The binder covers a patch of a bacterial NTP pyrophosphohydrolase formed mostly by strands, bordered by loops and a stretch of helix. Aromatic and aliphatic side chains lie there among charged and polar ones. All structures here are computed, and each effect on binding is judged from a model of the complex, with nothing measured.

Target sequence: MELLAKPGVGGIIEHTLNGVNYILLQKRYKDDAPLESGMIEIPAGKIREFENIFDCLRREVFEETGLEVIEIEGEYESILVEMNGYKVVNYQPFACSQNIMGEYPIMVQTFICRVQGKIISQSNETKNVRWVSLDTLKEMLLNQEDRFYPMHITTLRKYITYMELRSKRDS

Starting binder sequence: SYETKKEKIDALINAADAYLEWGDKKGAKGFIADLTKDPDVVQEAMDYLFEMSKEEEYDLEEIAEDILDMIES

Folding the sequences together gives this model.
Amino acid sequence: MELLAKPGVGGIIEHTLNGVNYILLQKRYKDDAPLESGMIEIPAGKIREFENIFDCLRREVFEETGLEVIEIEGEYESILVEMNGYKVVNYQPFACSQNIMGEYPIMVQTFICRVQGKIISQSNETKNVRWVSLDTLKEMLLNQEDRFYPMHITTLRKYITYMELRSKRDS
Amino acid sequence: SYETKKEKIDALINAADAYLEWGDKKGAKGFIADLTKDPDVVQEAMDYLFEMSKEEEYDLEEIAEDILDMIES
């Protein structure tokens, strides 16, 4: 029997408030040993059979955070073709990372997105969902890299570089 | 309205959580500065969060109420 990789989608959820840029991060809420037990991650989940990837991202973000996704970078440029019993969406994520070793053969396609609404603080007792400034994210990736879910490390570093370039073009 | 006050309290809980639990001073300031344009009040709130960071225990909602009082006074 052939063992296959698992398809996942993740969201880098952007928010700007009074000139400060944030993304949404999750970590396990404190219990007996909160700092030793929780990995820091972005909202993410597995794609269901035949589920449109953009619908999946909206579903996962809403289920985990209560937030409504209102924009996904790359979705407008996507192309849909329906022919001969197929319905095919062509898209480009911000990044794709793949675990190629160990026990969890996940592939995560990550999109930059924006949201509206308020975080539902009681939707999942095992997760602590918070807006974190990009300065703090950068510092954590430099000094606390081992606290992050490994699938997200390289994608988040790419995002920091991307934001630095985008800021220079918009200035 | 009570919903407007609730929204401000929720934002200030985010600010206190950012500062005290995540070490995100810039992020905390961003939430506070969204509620007031007075830089002296922003600094007063940030100084209060600094003092609270020295405590062994704190209540995020109580801290948010105290900061809201600073903003609205």
């Amino acid at each position: 029997m052939e063992l296959l990789a698992k398809p996942g989608v993740g969201g880098i959820i952007e928010h700007t408030l009074n000139g400060v840029n944030y993304i949404l991060l999750q970590k396990r809420y404190k219990d007996d040993a909160p700092l030793e037990s929780g990995m820091i991650e972005i909202p993410a989940g597995k794609i269901r059979e035949f589920e449109n990837i953009f619908d999946c991202l909206r579903r996962e973000v809403f289920e985990e955070t209560g937030l409504e996704v209102i924009e996904i970078e790359g979705e407008y440029e996507s192309i849909l073709v329906e022919m001969n019993g197929y319905k095919v969406v062509n898209y480009q994520p911000f990044a794709c990372s793949q675990n190629i070793m160990g026990e969890y053969p996940i592939m995560v396609q990550t999109f930059i997105c924006r949201v509206q609404g308020k975080i539902i603080s009681q939707s999942n007792e095992t997760k602590n969902v918070r807006w974190v400034s990009l300065d703090t994210l950068k510092e954590m990736l430099l000094n606390q890299e081992d606290r992050f879910y490994p699938m997200h490390i390289t994608t988040l570093r790419k995002y920091i570089t991307y934001m630095e370039l985008r800021s220079k073009r918009d200035s | 309205s009570y919903e407007t006050k609730k929204e401000k309290i929720d934002a200030l809980i985010n600010a206190a959580d950012a500062y005290l639990e995540w070490g995100d001073k810039k992020g905390a300031k961003g939430f506070i500065a969204d509620l007031t344009k007075d830089p002296d009040v922003v600094q007063e709130a940030m100084d209060y969060l600094f003092e609270m960071s020295k405590e062994e225990e704190y209540d995020l909602e109580e801290i948010a109420e105290d900061i809201l009082d600073m903003i609205e006074s």

From the binder's first helix, D17 forms a salt bridge with target R130, and W22 lies against target L25, K27, R130, V132 and M140. Binder D24, in the following loop, hydrogen bonds to target S133 and T136. In the second helix, binder K26 pairs with target D135, the backbone of binder G27 bonds to target Y22, and binder F31 and D34 rest on target L17. Each trial is made from the best design so far, called the parent sequence, and is compared with it.

Trial 1 makes two mutations, W to I at position 22 and K to N at position 26. The tryptophan spans the target patch from L25 to M140, while the lysine touches target V20 and forms the salt bridge with D135. Together the mutations seem to leave predicted affinity intact, and the parent sequence stays. Binder I22 reaches only target R130, and N26 still touches V20 while hydrogen bonding to D135. New contacts appear from binder S1 to target K118 and from binder D17 to target Q122. These may offset the lost tryptophan surface, though the effects of the two mutations cannot be separated.

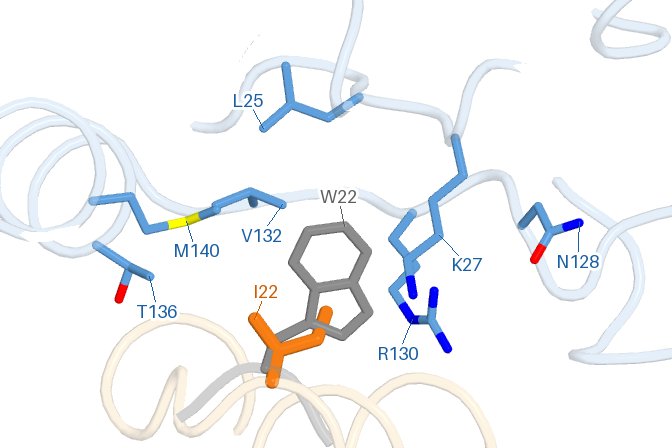
W to I at position 22, with the old side chain in gray, the new one in orange and target residues, including L25, K27, R130, V132 and M140, in blue. Each close-up shows one of several predicted models, with close polar atoms joined by dashes; a bond that most other predictions lack is treated as absent in the text.

Trial 2 changes N to Q at position 14, in the first helix, where the asparagine only grazes target R130 and W131. This variant gains predicted affinity and becomes the parent sequence. The glutamine brushes the same residues and also target I119. Its extra methylene may bring the amide nearer the target strand, but such light contacts do not establish the reason.

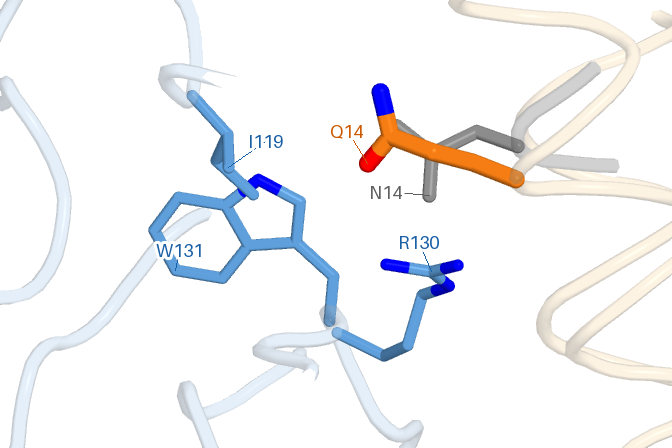
N to Q at position 14, with target I119, R130 and W131.

Trial 3 combines K to H at position 26 with G to Y at position 27. The lysine pairs with target D135, and the glycine backbone hydrogen bonds to target Y22. When this pair is modeled, it appears to impair binding severely and is not kept. The binder has no reliable placement on the target, so no new contacts can be described. A ring may not fit where glycine lets the helix approach so closely, and histidine is a poor substitute for a positive charge, but either mutation could be responsible.

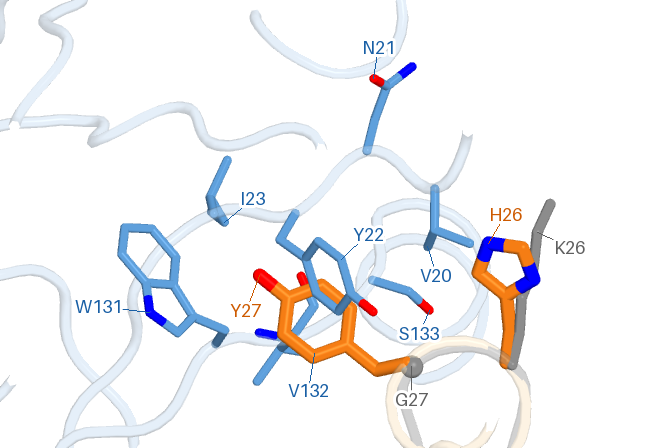
G to Y at position 27 and K to H at position 26, laid onto the parent's pose, with target V20, Y22, W131 and S133.

Trial 4 changes V to I at position 41, in the third helix, where the valine makes no consistent contact with the target. The mutation seems to diminish predicted affinity and is dropped. The isoleucine also stays clear of the target, so the contacts offer no explanation. An effect on the binder's own packing is possible.

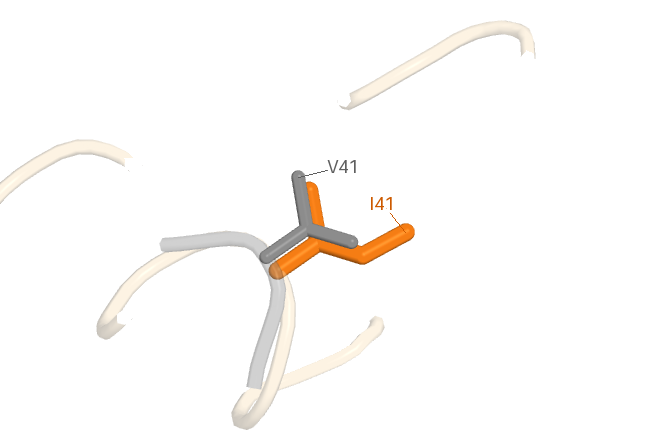
V to I at position 41, with no target residue near enough to be drawn.

Trial 5 makes K to H at position 26 alone, replacing the lysine that lies against target V20 and D135. The variant loses affinity in the model, and the parent sequence is retained. Histidine keeps the V20 contact but no longer engages D135, probably because it is shorter and mostly uncharged at neutral pH. The loss is smaller than in trial 3, which suggests that the tyrosine at position 27 adds to the damage there.

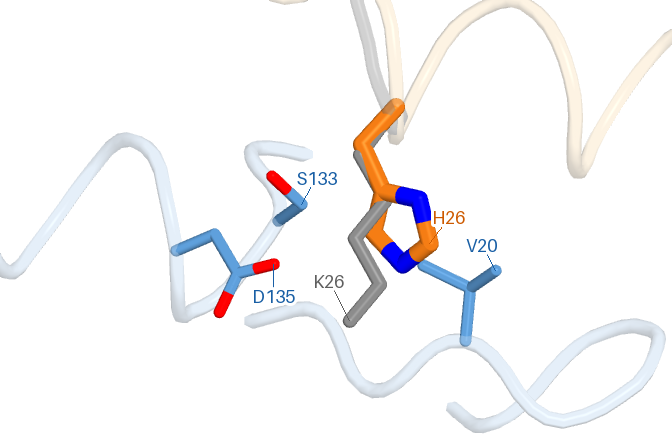
K to H at position 26, with target V20, S133 and D135.

Trial 6 changes K to D at position 26, reversing the charge of the side chain that pairs with target D135. In the model, this appears to impair binding sharply, and it is set aside. The new aspartate sits close to D135 and no longer packs against target V20. Repulsion between the carboxylates, in place of a salt bridge, is the likely reason it fares worse than histidine.

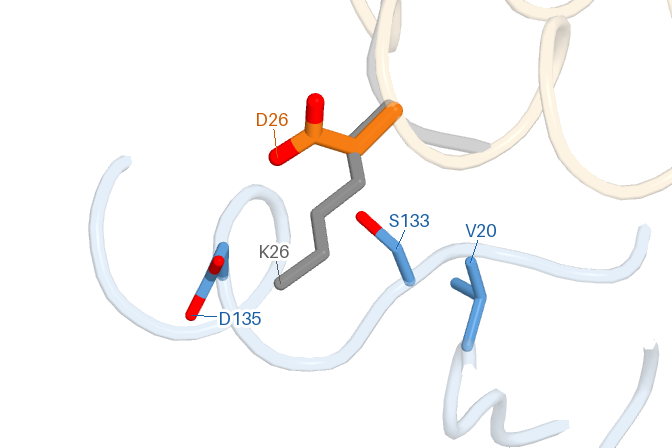
K to D at position 26, with target V20, S133 and D135.

Trial 7 pairs D to Q at position 24 with A to L at position 33. The aspartate hydrogen bonds to target S133 and T136, including the S133 backbone, and the alanine rests on target N18. The pair seems to diminish predicted affinity greatly, so neither mutation is kept. The model finds no dependable arrangement for the complex. Glutamine may be too long to reproduce the aspartate's bonds, or leucine may crowd N18, and this trial cannot distinguish the two.

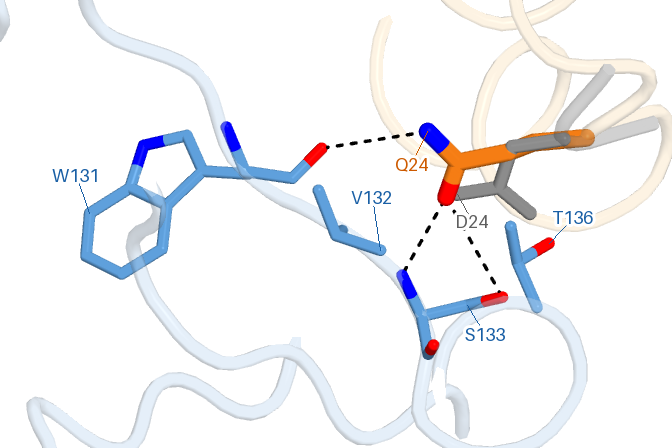
D to Q at position 24, with target W131, V132, S133 and T136.

Trial 8 changes G to Q at position 30, in the second helix, where the glycine backbone hydrogen bonds to target N18. The variant loses much of its predicted affinity and is discarded. How it would sit on the target is uncertain. A plausible reading is that the helix runs too close to the target loop here to leave room for a long side chain.

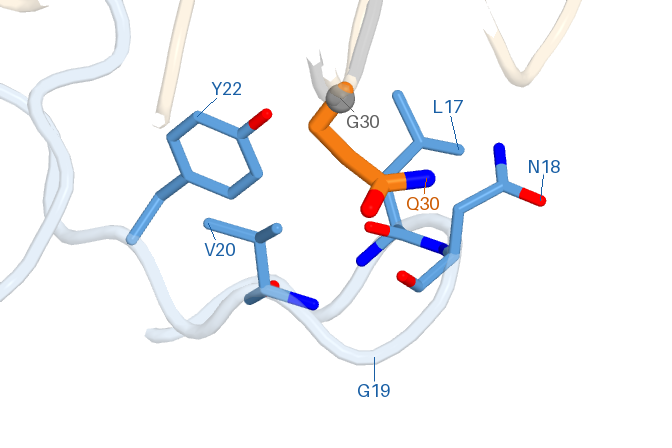
G to Q at position 30, laid onto the parent's pose, with target L17, N18, G19, V20 and Y22.

Trial 9 changes G to F at position 27, the glycine whose backbone bonds to target Y22. The modeled mutation appears to impair binding heavily, and the parent sequence stands. As with tyrosine in trial 3, no trustworthy complex emerges. This time the aromatic ring is the only change, which supports the inference that bulk at this position keeps the second helix from seating.

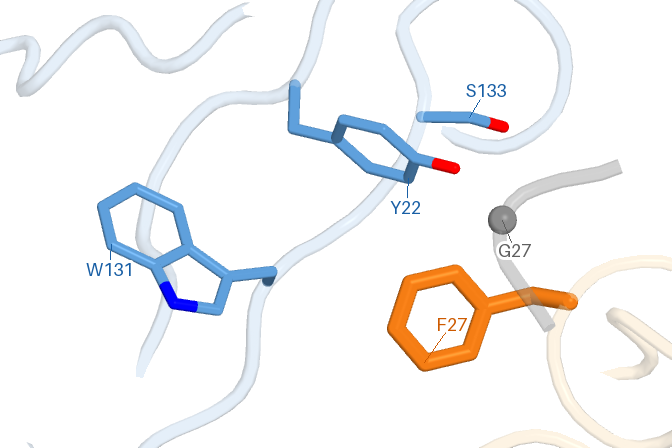
G to F at position 27, with target Y22, W131 and S133.

Trial 10 changes Q to R at position 14, where the glutamine lightly touches target I119, R130 and W131. This seems to diminish predicted affinity by a wide margin and is not carried forward. The binder's position on the target becomes uncertain. Arginine is longer than glutamine and would bring a positive charge near target R130, so both crowding and repulsion are possible causes.

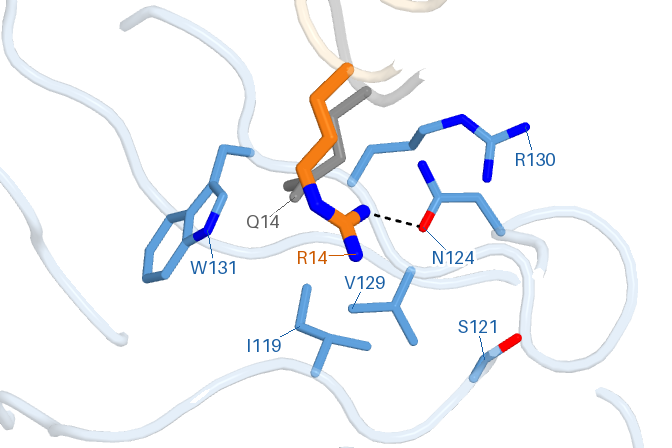
Q to R at position 14, with target I119, S121, R130 and W131.

Trial 11 changes F to Q at position 31, whose ring lies against target L17, Y22 and W131. The variant keeps its predicted affinity, and the parent sequence is unchanged. Glutamine gives up L17 and W131 but stays against Y22, with a backbone hydrogen bond to it. Binder Q14 settles onto target R130, while binder K26 loses its packing on target D135 and binder D34 its hydrogen bond to target N18. The gains may balance the losses, and the ring seems less essential than its hydrophobic surroundings suggest.

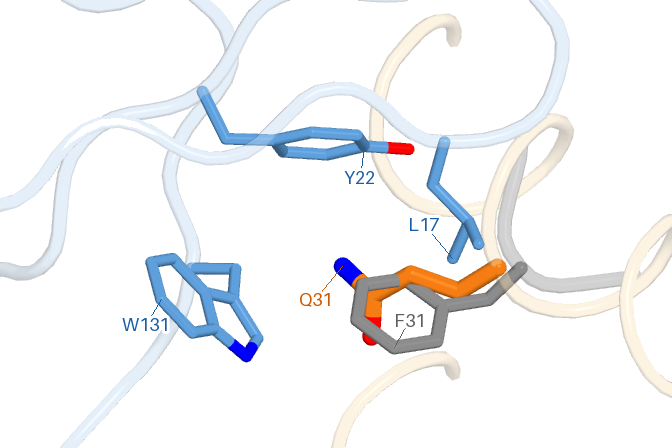
F to Q at position 31, with target L17, Y22 and W131.

Trial 12 changes A to I at position 18, in the first helix, where the alanine has no stable contact with the target. In the model, the mutation appears to enhance binding, and this variant becomes the parent sequence. Isoleucine packs against target R130, whose long side chain offers a nonpolar flank. Binder Q14 now sits firmly against R130 and W131 and hydrogen bonds to the W131 backbone, although binder W22 leaves R130 and binder A33 leaves target N18. The isoleucine probably fills a gap and helps settle the first helix along the strand.

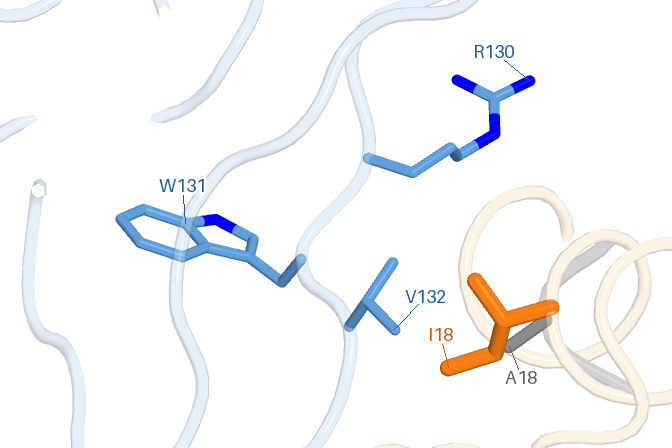
A to I at position 18, with target R130, W131 and V132.

Trial 13 combines I to L at position 18 with D to P at position 24. The isoleucine lies on target R130, and the aspartate bonds to target S133 and T136. The combination seems to diminish predicted affinity drastically and is dropped. No binding arrangement is predicted with confidence. Proline cannot make the aspartate's side-chain hydrogen bonds and restricts the loop backbone, making it a reasonable suspect, but the leucine may contribute too.

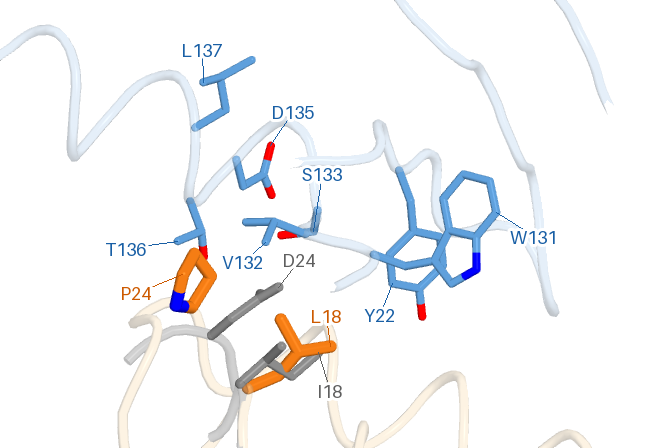
D to P at position 24 and I to L at position 18, laid onto the parent's pose, with target W131, V132, S133 and T136.

Trial 14 makes E to D at position 3 and K to D at position 37, both in binder loops and neither in lasting contact with the target. The variant gains predicted affinity, and both mutations enter the parent sequence. Neither aspartate settles against the target, so the contacts do not account for the gain. A more negative net charge or altered loop preferences could play a part, and neither mutation can be credited alone.

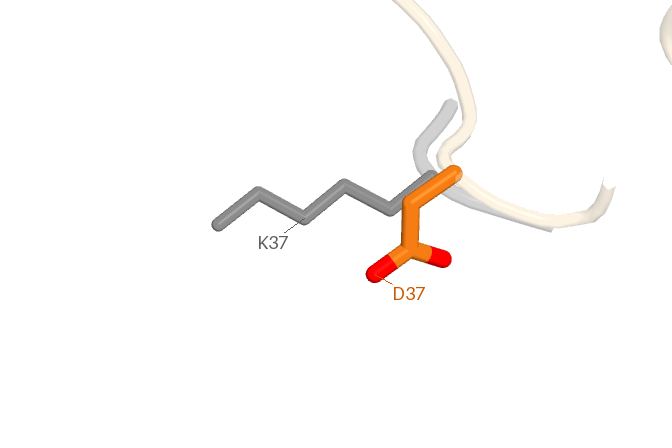
K to D at position 37, with no target residue close enough to be drawn.

Trial 15 changes Q to Y at position 14, where the glutamine now packs on target R130 and W131 and bonds to the W131 backbone. As modeled, this appears to impair binding greatly, and the glutamine stays. Tyrosine preserves those contacts and reaches target I120, as does binder F31, while binder W22 returns to R130. However, binder D17 loses its packing on R130, W22 leaves target M140, and binder D34 loses its bond to target N18. The ring may shift the binder at the expense of contacts elsewhere. Together with the arginine result, this suggests a size limit at position 14.

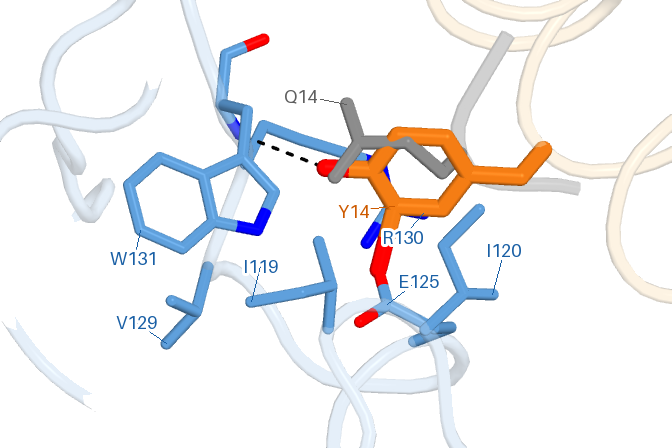
Q to Y at position 14, with target I119, I120, R130 and W131.

Trial 16 makes I to L at position 18 alone, replacing the side chain that rests on target R130. The mutation seems to diminish predicted affinity and is not kept. Leucine touches target V132 instead, binder W22 moves back against R130, and binder Q14 loses both its packing and its hydrogen bond with target W131. Since the two side chains are the same size, shape probably matters here. The loss is milder than in trial 13, pointing to an added cost from the proline, although the parent sequences differ.

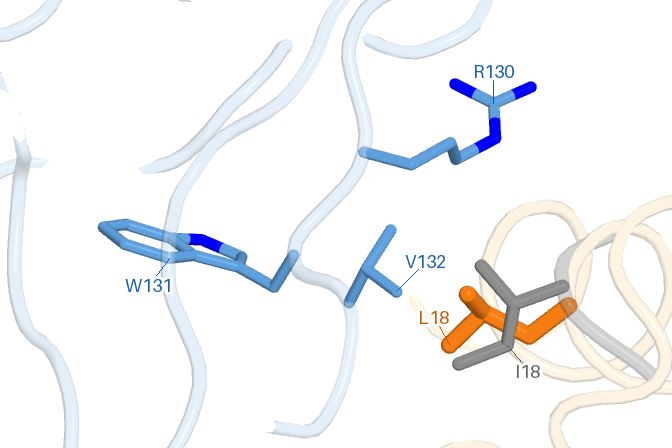
I to L at position 18, with target R130, W131 and V132.

Trial 17 changes I to T at position 18, again replacing the isoleucine against target R130. This variant loses predicted affinity, and the parent sequence holds. Threonine still touches R130, as binder W22 now does, and binder D10 gains a hydrogen bond to target S121, but binder K26 no longer packs on target D135. Threonine branches like isoleucine yet is smaller and polar, so the site seems to need nonpolar bulk as well as that shape.

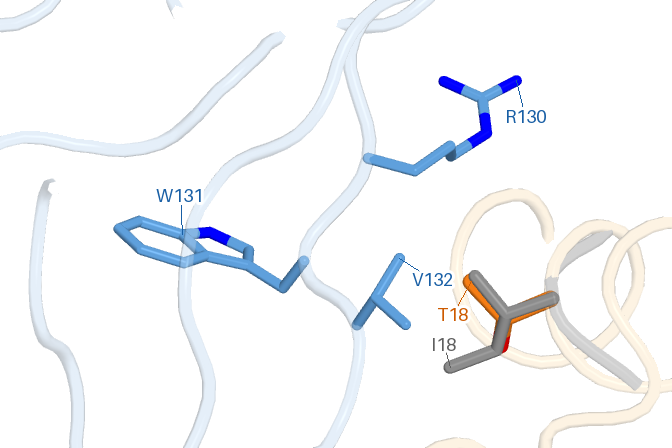
I to T at position 18, with target R130, W131 and V132.

Trial 18 changes K to R at position 26, where the lysine touches target V20 and pairs with D135. In the model, this appears to leave binding unaffected, and the lysine is retained. Arginine keeps the V20 contact and the salt bridge, though not the packing against D135. Either long, positive side chain seems able to serve.

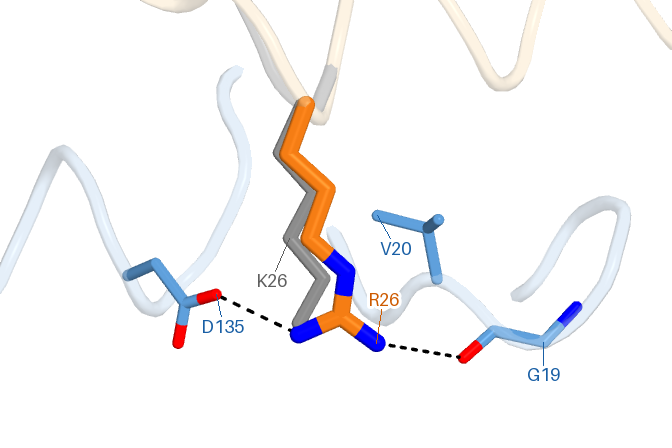
K to R at position 26, with target G19, V20 and D135.

The best design overall comes from trial 14. It carries E to D at position 3, N to Q at position 14, A to I at position 18 and K to D at position 37. It is predicted to bind far better than the starting design, and its interface is modeled with confidence.

Final binder sequence: SYDTKKEKIDALIQAADIYLEWGDKKGAKGFIADLTDDPDVVQEAMDYLFEMSKEEEYDLEEIAEDILDMIES

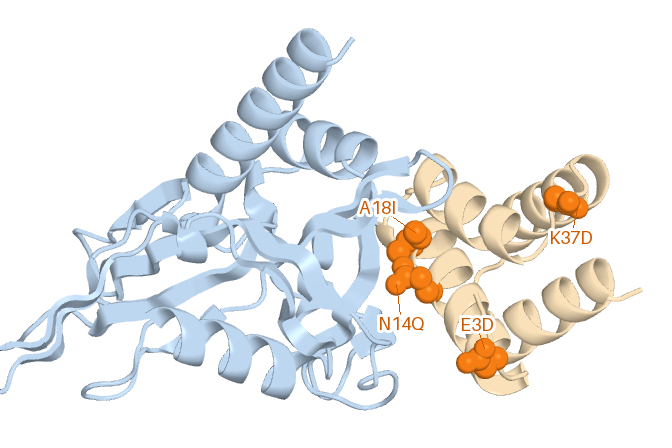
The whole final complex, with the target in pale blue, the binder in pale orange and the side chains that differ from the start as orange spheres.

Along target R130 and W131, the predictions favor glutamine at binder position 14, bonding to the strand backbone, and isoleucine at position 18, against the arginine. Binder D17 supplies the salt bridge there, though it is never varied. Arginine and tyrosine at 14 are strongly disfavored, and alanine, leucine and threonine at 18 all fall short of isoleucine.

Opposite target D135, the predictions favor lysine or arginine at binder position 26. A hydrogen-bonding asparagine is tolerated in a double mutant, histidine is poorer, and aspartate should be avoided. Glycine is the safe choice at positions 27 and 30, where the second helix meets target Y22 and N18 through its backbone and the large side chains tried fare very badly. Aspartate at 24 is worth keeping for target S133 and T136, although it is only ever replaced alongside another mutation.

Binder W22 and F31 cover the target's hydrophobic surface, yet both seem more open to change, with the evidence for W22 resting on a double mutant. Away from the interface, the predictions favor valine over isoleucine at position 41 and the pair of aspartates at 3 and 37, for reasons the contacts do not reveal.